Side-chain replacements in a minibinder for DNA polymerase III subunit chi

The target was the chi subunit of DNA polymerase III from Litorivicinus lipolyticus: MAAKSRPVTNVRFYICAEPEWLDAAKFSVRLGRMLRRKGHRLLYWTPDVDHQTQLNELMWAYPADGFLPHRIDDNDPECGIDICAGTDWAGHHDVLINLTAQIPEPHARFAHLCEVVPGAATLLDNARDRWRHYNDRGHPLKRFETDNI

The starting design was a helical minibinder of 72 residues: MSKKQKRLIRFTEKSIEVLRKYVDDSEKIDRARKELLKKAYEGGDVDDLLKILAQYFGEDLVDKVFEEVIEQ

Predicted starting complex, target first:
Amino acid sequence: MAAKSRPVTNVRFYICAEPEWLDAAKFSVRLGRMLRRKGHRLLYWTPDVDHQTQLNELMWAYPADGFLPHRIDDNDPECGIDICAGTDWAGHHDVLINLTAQIPEPHARFAHLCEVVPGAATLLDNARDRWRHYNDRGHPLKRFETDNI
Amino acid sequence: MSKKQKRLIRFTEKSIEVLRKYVDDSEKIDRARKELLKKAYEGGDVDDLLKILAQYFGEDLVDKVFEEVIEQ
Repeated sequence: MAAKSRPVTNVRFYICAEPEWLDAAKFSVRLGRMLRRKGHRLLYWTPDVDHQTQLNELMWAYPADGFLPHRIDDNDPECGIDICAGTDWAGHHDVLINLTAQIPEPHARFAHLCEVVPGAATLLDNARDRWRHYNDRGHPLKRFETDNI
Repeated sequence: MSKKQKRLIRFTEKSIEVLRKYVDDSEKIDRARKELLKKAYEGGDVDDLLKILAQYFGEDLVDKVFEEVIEQ
């Protein structure tokens, strides 16, 4: 098959200064709020159900004077925001916000992939490996270090 | 001064720089900048700064500012 005529997934890495997952999650909520206002539909991928629960609670309480309407494990393509701990993503094709250390397969189903990375050394090494993976496959890549804000 | 405070001050100055592109009221910008810097020195966080910005300029403009700052 010749060069593809369809868009490839655009990948953005957001490297957080703080090593804790919770700080990365808080950044991802701020990012998601902005993306929703721009009309994007979002799927958040968390490492497990405990992290899914933490993110759910964060979205209802954070920031304190606003909240981010969302659903959990809904796979409704009309849903503005969904949070999953598994890999059944059939209803989602716009933005994947990855809060795990895993490569989302098949990430090519999404128009945009946001890799939000806590600033812990092992997670940064993992993120470099994932960057290499996407680069080898020809994805447009951008990197942002939130500690330079 | 702590590393976190330095980042908050940098975020503040970058946010103000972006705001000047969209807001003509320099006195309002100066008031916001002073309040943001005070919060940064008191040990706040980015969310505290974003809340202050939203109080002065509204959520829609702050989202635009946030996007421009984080993607520099």

The site combined a helical face of the target, where the basic R30, R33, R37 and K38 accompanied the nonpolar F27 and M34, with strand residues R12, Y14 and F144 and loops bearing E18, Y62, D147 and I149. The binder met it with helices 1, 3 and 4 and the loop at its C-terminus. All structures and binding effects described here were computed, and none was measured.

Round 1. After D to M at position 47 and E to D at position 59, the binder showed a predicted loss in affinity relative to the starting design. Binder D47, in helix 3, had formed a salt bridge with target R30 and a hydrogen bond with target Y62, while E59, in helix 4, had paired with target R33 and R37. Methionine has no charge and aspartate has less reach than glutamate, so either could have been costly. The variant could not be placed reliably, and the starting design stayed.

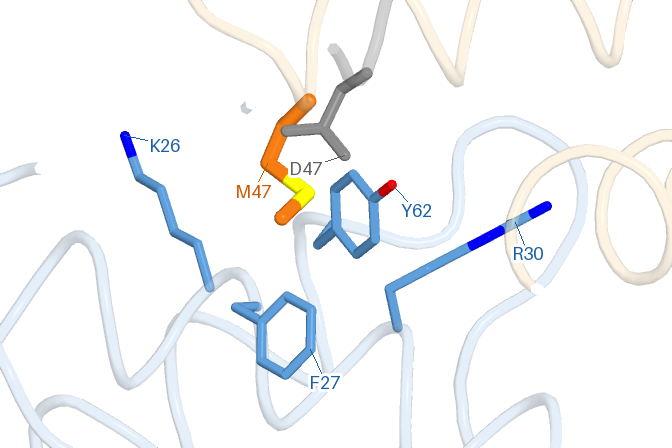
D to M at binder position 47 near target K26, F27, R30 and Y62, with the old side chain gray, the new one orange and target residues blue. Here and below, any dashes link polar atoms that lie close in one sampled model; the text counts only contacts that most of the models share.

Round 2. Once D to S at position 47 and L to A at position 50 were made, the modelled interaction was severely undermined. Both original helix 3 residues had lain against target R30, the aspartate offering charge and the leucine a nonpolar surface. The smaller side chains plausibly gave up both kinds of support. No dependable binding arrangement emerged, and the pair was discarded.

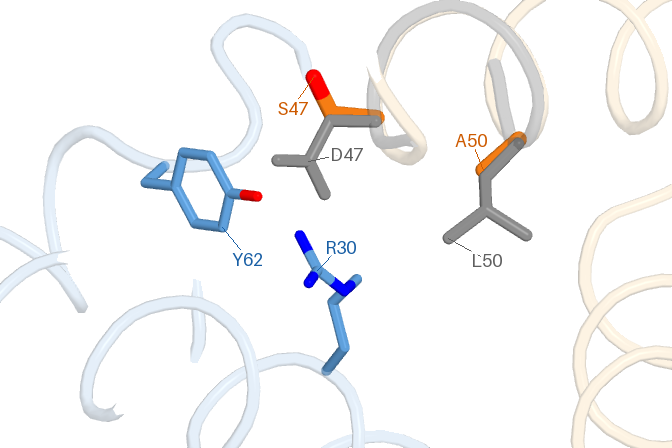
D to S at 47 and L to A at 50, overlaid on the earlier pose, with target R30 and Y62.

Round 3. With L to I at position 50 and F to R at position 66, the interface was predicted to bind far worse. Binder L50 had touched target R30, and F66, in helix 4, had rested against target F27 and R30. Arginine would put a positive charge beside another arginine, while isoleucine branches closer to the backbone than leucine. With the variant's position uncertain, these effects could not be separated, and neither replacement was kept.

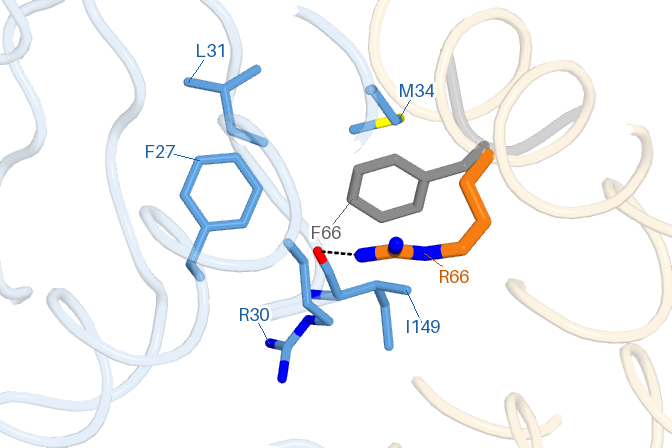
F to R at 66, with target F27, R30, L31, M34 and I149.

Round 4. For I to S at position 70 and E to F at position 71, computed binding deteriorated sharply. Binder I70, in helix 4, had made nonpolar contact with target F27 and I149. The following loop residue, E71, had formed a salt bridge with target R12, hydrogen-bonded to Y14 and touched F144. Making the nonpolar position polar and the charged position nonpolar probably mismatched both. The variant found no clear placement and was dropped.

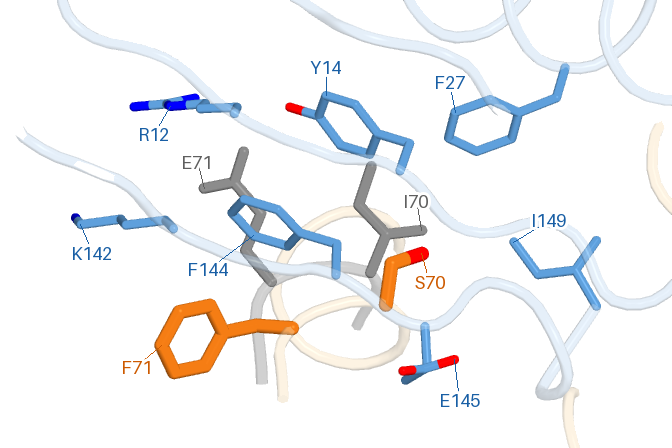
I to S at 70 and E to F at 71, with target R12, Y14, F27, K142, F144, E145 and I149.

Round 5. After K to L at position 28 and V to A at position 46, predicted affinity was higher. Position 28, in helix 2, made no lasting contact with the target in either form. In helix 3, V46 had only grazed target R30, whereas A46 lay against target I149. Binder R10 and K14 also gained salt bridges with target D147. The smaller alanine may have allowed a closer fit, though its contribution was not isolated. This variant became the running best.

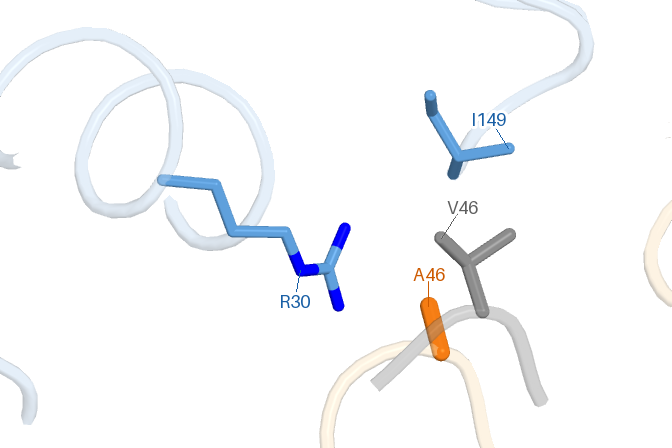
V to A at 46, with target R30 and I149.

Round 6. Modelling D to Q at position 47 and E to W at position 71 suggested much poorer binding. Binder D47 had engaged target R30, Y62 and P63, and E71 had retained its links to target R12, Y14 and F144. Each replacement removed the acidic partner of a target arginine, a likely reason for the loss, although the variant's contacts could not be established. The running best stood.

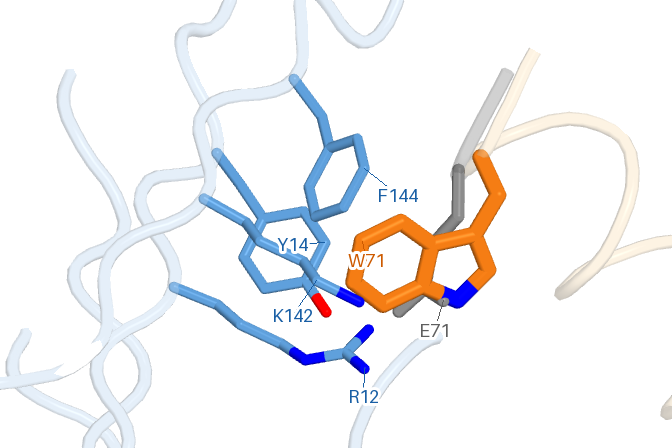
E to W at 71, overlaid on the earlier pose, with target R12, Y14, K142 and F144.

Round 7. With R to K at position 10 and F to M at position 11, the binder was expected to lose affinity. In helix 1, R10 had formed a salt bridge with target D147, but K10 held no consistent contact. M11 kept the phenylalanine's contact with target I149 and added N148. Binder K14 also lost its bridge to target D147, and binder D47 its contact with target P63. Positive charge alone apparently did not replace arginine's reach and broad hydrogen-bonding group, though methionine may have contributed. Neither was retained.

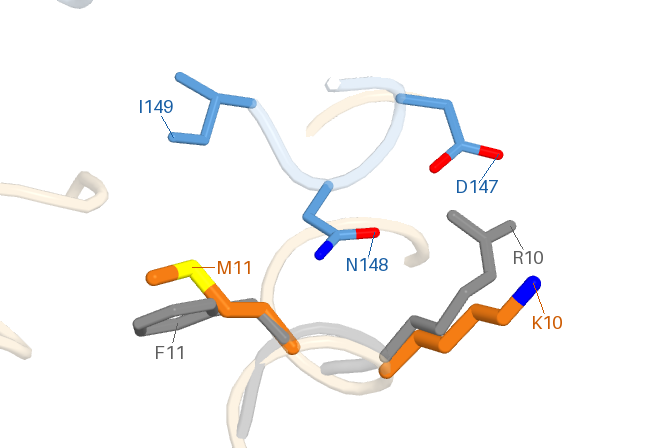
F to M at 11 and R to K at 10, with target D147, N148 and I149.

Round 8. Once R to K at position 10 and D to Q at position 45 were made, the predicted interaction was greatly weakened. Binder R10 had paired with target D147, while D45, in the loop before helix 3, had only brushed target Y62. The model could not settle on a placement. A second loss involving lysine suggested a preference for arginine, without clearing the change at 45. The running best was unchanged.

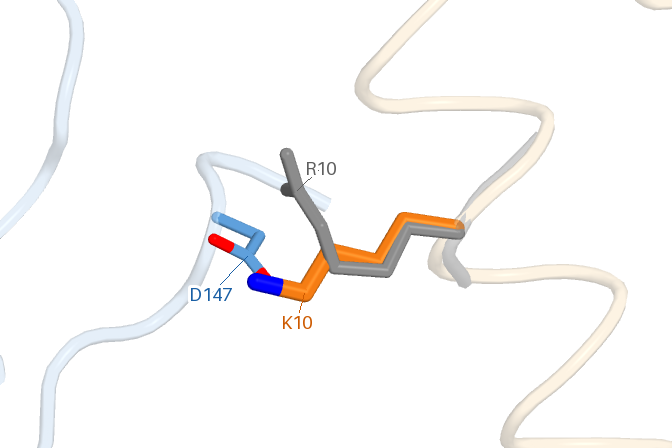
R to K at 10, overlaid on the earlier pose, with target D147.

Round 9. For the variant with T to I at position 12 and F to Y at position 57, the modelled interface bound better. Neither position, in helices 1 and 3 respectively, touched the target consistently before or after, and binder D47 lost its contact with target P63. The contacts therefore did not explain the gain, which may have arisen within the binder's own fold. Both replacements were carried forward.

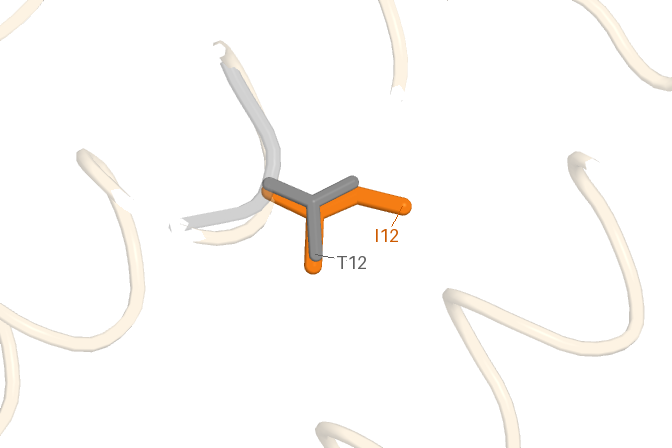
T to I at 12, with no target residue close enough to be drawn.

Round 10. With K to H at position 51 and E to Q at position 67, predicted binding improved. Binder K51, in helix 3, had skimmed target P63 and D65, whereas H51 made no regular contact. In helix 4, Q67 stayed against target M34 and exchanged the glutamate's salt bridge to target K38 for a hydrogen bond. Removing a lysine near a basic surface might have helped, but neither replacement could be credited alone. Both entered the running best.

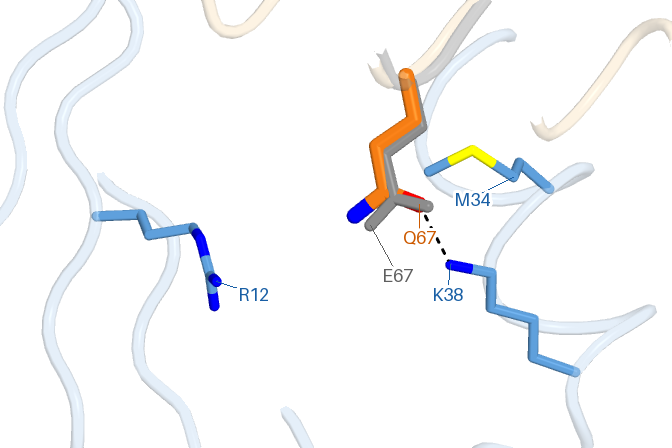
E to Q at 67, with target R12, M34 and K38.

Round 11. After E to D at position 59 and D to W at position 63, computed affinity was far lower. Both original helix 4 acids had formed salt bridges with target R37, and binder D63 had also touched target M34. Shortening one acid and replacing the other with a bulky ring probably disrupted this arrangement. No trustworthy complex was obtained, and the pair was rejected.

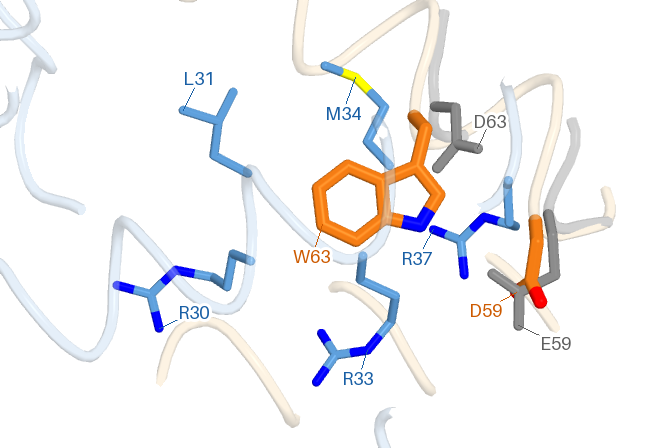
D to W at 63 and E to D at 59, overlaid on the earlier pose, with target R30, L31, R33, M34 and R37.

Round 12. Modelling L to A at position 50 and E to H at position 71 pointed to much weaker binding. Alanine offered little to replace the leucine's contact with target R30. Histidine can form hydrogen bonds, but lacks the negative charge with which binder E71 had held target R12. Either deficit might explain the result, as the variant's placement was unresolved. The running best remained.

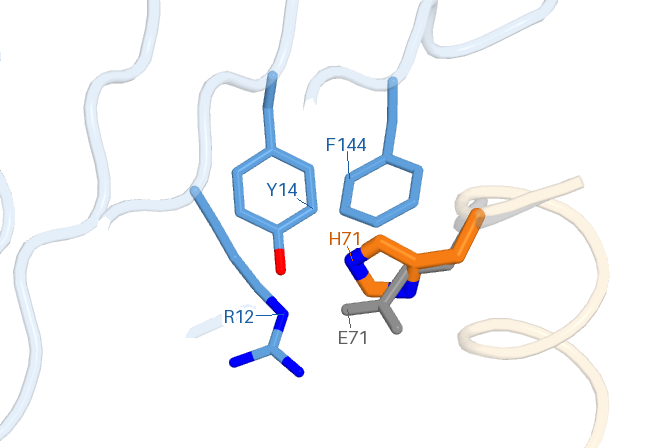
E to H at 71, overlaid on the earlier pose, with target R12, Y14 and F144.

Round 13. After D to V at position 48 and E to Y at position 59, the binder showed a large predicted loss in affinity. Binder D48 had made no persistent target contact, while E59 had paired with target R37. Tyrosine's bulk may have fitted poorly there, or valine, a weak helix former, may have disturbed helix 3. The variant had no well-defined position on the target and was set aside.

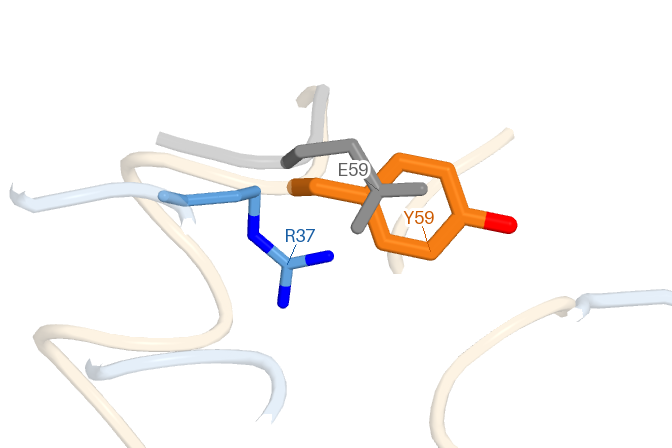
E to Y at 59, overlaid on the earlier pose, with target R37.

Round 14. Once R to E at position 7 and L to E at position 8 were made, the computed interaction was badly undermined. In helix 1, R7 had formed a salt bridge with target E18 and touched A17 and N148, while L8 had lightly met target N148 and I149. Two new acids would probably be repelled near target E18 and D147. No reliable arrangement was found, and neither replacement was kept.

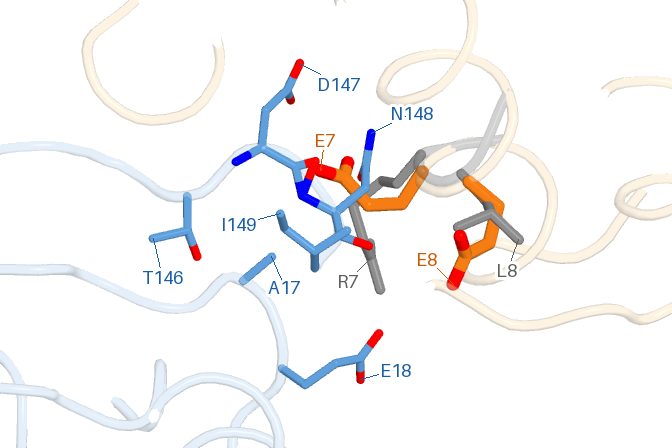
R to E at 7 and L to E at 8, overlaid on the earlier pose, with target A17, E18, T146, D147, N148 and I149.

Round 15. With D to S at position 47 and H to K at position 51, the interface was expected to bind far worse. Binder D47 had paired with target R30 and touched P63, while H51 had no stable contact. The variant's placement was uncertain. Since earlier designs had accommodated lysine at 51, losing the aspartate seemed the likelier cause. The running best held.

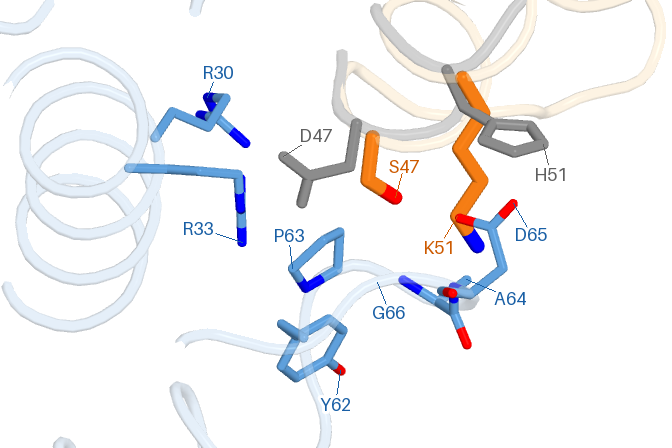
D to S at 47 and H to K at 51, overlaid on the earlier pose, with target R30, R33, Y62, P63, A64, D65 and G66.

Round 16. For D to G at position 47 and Q to H at position 67, predicted binding fell steeply. Glycine removed the acid facing target R30 and could also have loosened helix 3. Histidine might not have reproduced the glutamine's fit against target M34 or its hydrogen bond to target K38. The model gave no firm placement to distinguish these possibilities, and both were discarded.

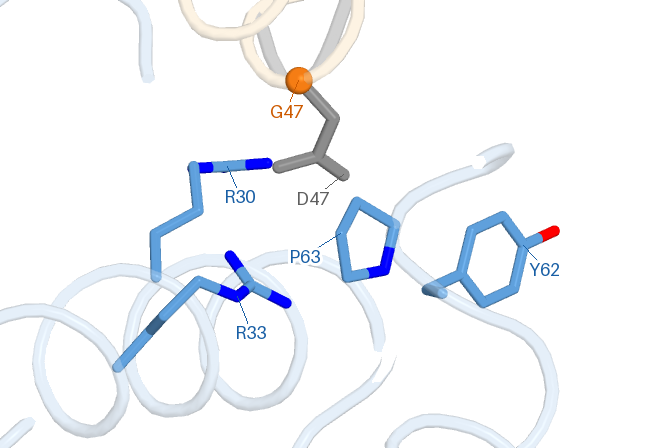
D to G at 47, overlaid on the earlier pose, with target R30, R33, Y62 and P63.

Round 17. After D to S at position 47 and Q to E at position 67, modelled affinity was much lower. The binder shifted on the target, so that position 47 lost target R30 and P63, position 67 lost target M34 and K38, and neither found a lasting new partner. Glutamate had already fitted at 67 in earlier designs, which again suggested that D47 helped hold the binder in place. The variant was not adopted.

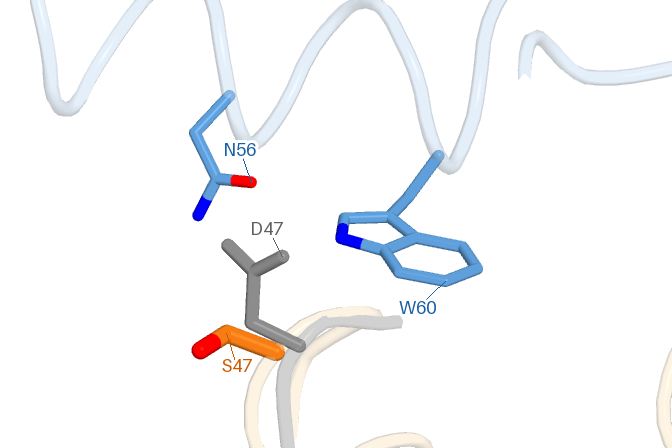
D to S at 47, with the old binder overlaid on the new pose, and target N56 and W60.

Round 18. Modelling E to Q at position 59 and Q to E at position 67 suggested better binding. Binder Q59 still lay against target R37 but gave up the salt bridge, while E67 kept its contact with target M34 and restored the bridge to target K38. Charge may have been more useful at 67 than at 59, since binder D63 also paired with target R37. The replacements were not tested separately, and both passed into the running best.

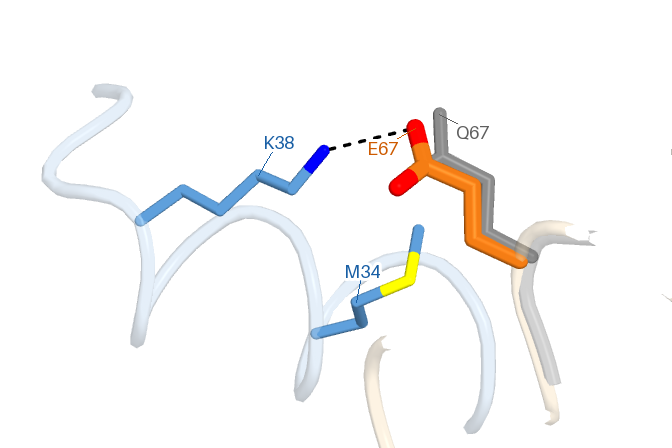
Q to E at 67, with target M34 and K38.

Round 19. With F to Y at position 11 and I to Y at position 70, the binder suffered a large predicted loss in affinity. Binder F11 had rested against target I149, and I70 against target Y14 and F27. Tyrosine added a hydroxyl at both largely nonpolar contacts and considerable bulk at 70, which may have prevented a close fit. The variant could not be positioned with confidence and was dropped.

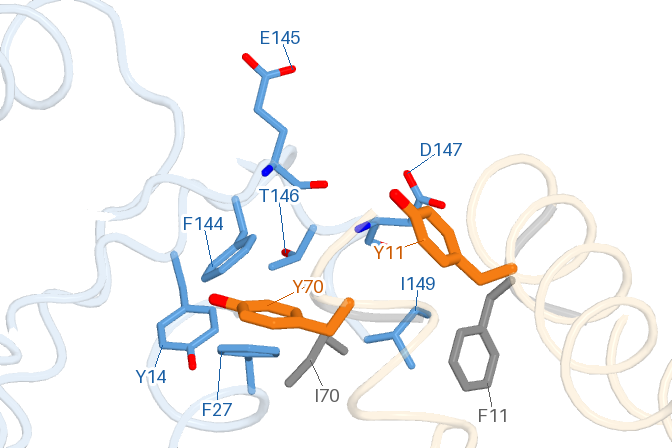
I to Y at 70 and F to Y at 11, overlaid on the earlier pose, with target Y14, F27, F144, E145, T146, D147 and I149.

The best design overall came from round 18. It had a confidently modelled interface and was predicted to bind far better than the starting design. It carried I12, L28, A46, H51, Y57 and Q59, with position 67 back at its original glutamate.

Its sequence was: MSKKQKRLIRFIEKSIEVLRKYVDDSELIDRARKELLKKAYEGGDADDLLHILAQYYGQDLVDKVFEEVIEQ

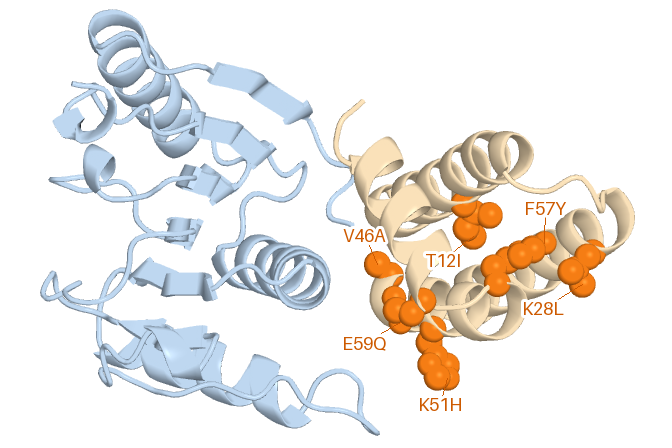
The final complex, with the target pale blue, the binder pale orange and side chains that differ from the start as orange spheres.

The predictions favored a binder whose charges matched each part of the site, although paired replacements left individual contributions inferred. The most repeated evidence concerned binder D47, facing target R30, and binder E71, facing target R12 and Y14: every variant lacking either fared worse. Binder D63 and E67 supplied further acids for target R37 and K38. Helix 1 presented the opposite charge, with R7 paired to target E18, R10 to target D147 and, in the final model, K4 to target D23.

Among these charges, the favored designs kept nonpolar side chains: F11 against target I149, a small A46 and L50 against target R30, F66 against target R30 and I149, and I70 against target Y14 and F27. Neutral glutamine was accommodated at binder positions 59 and 67, so not every salt bridge appeared essential. The predictions argued against removing the acids at 47 and 71, placing acids at 7 and 8, substituting lysine at 10 or arginine at 66, shrinking 50 or 70, and introducing large rings at 59, 63 or 70.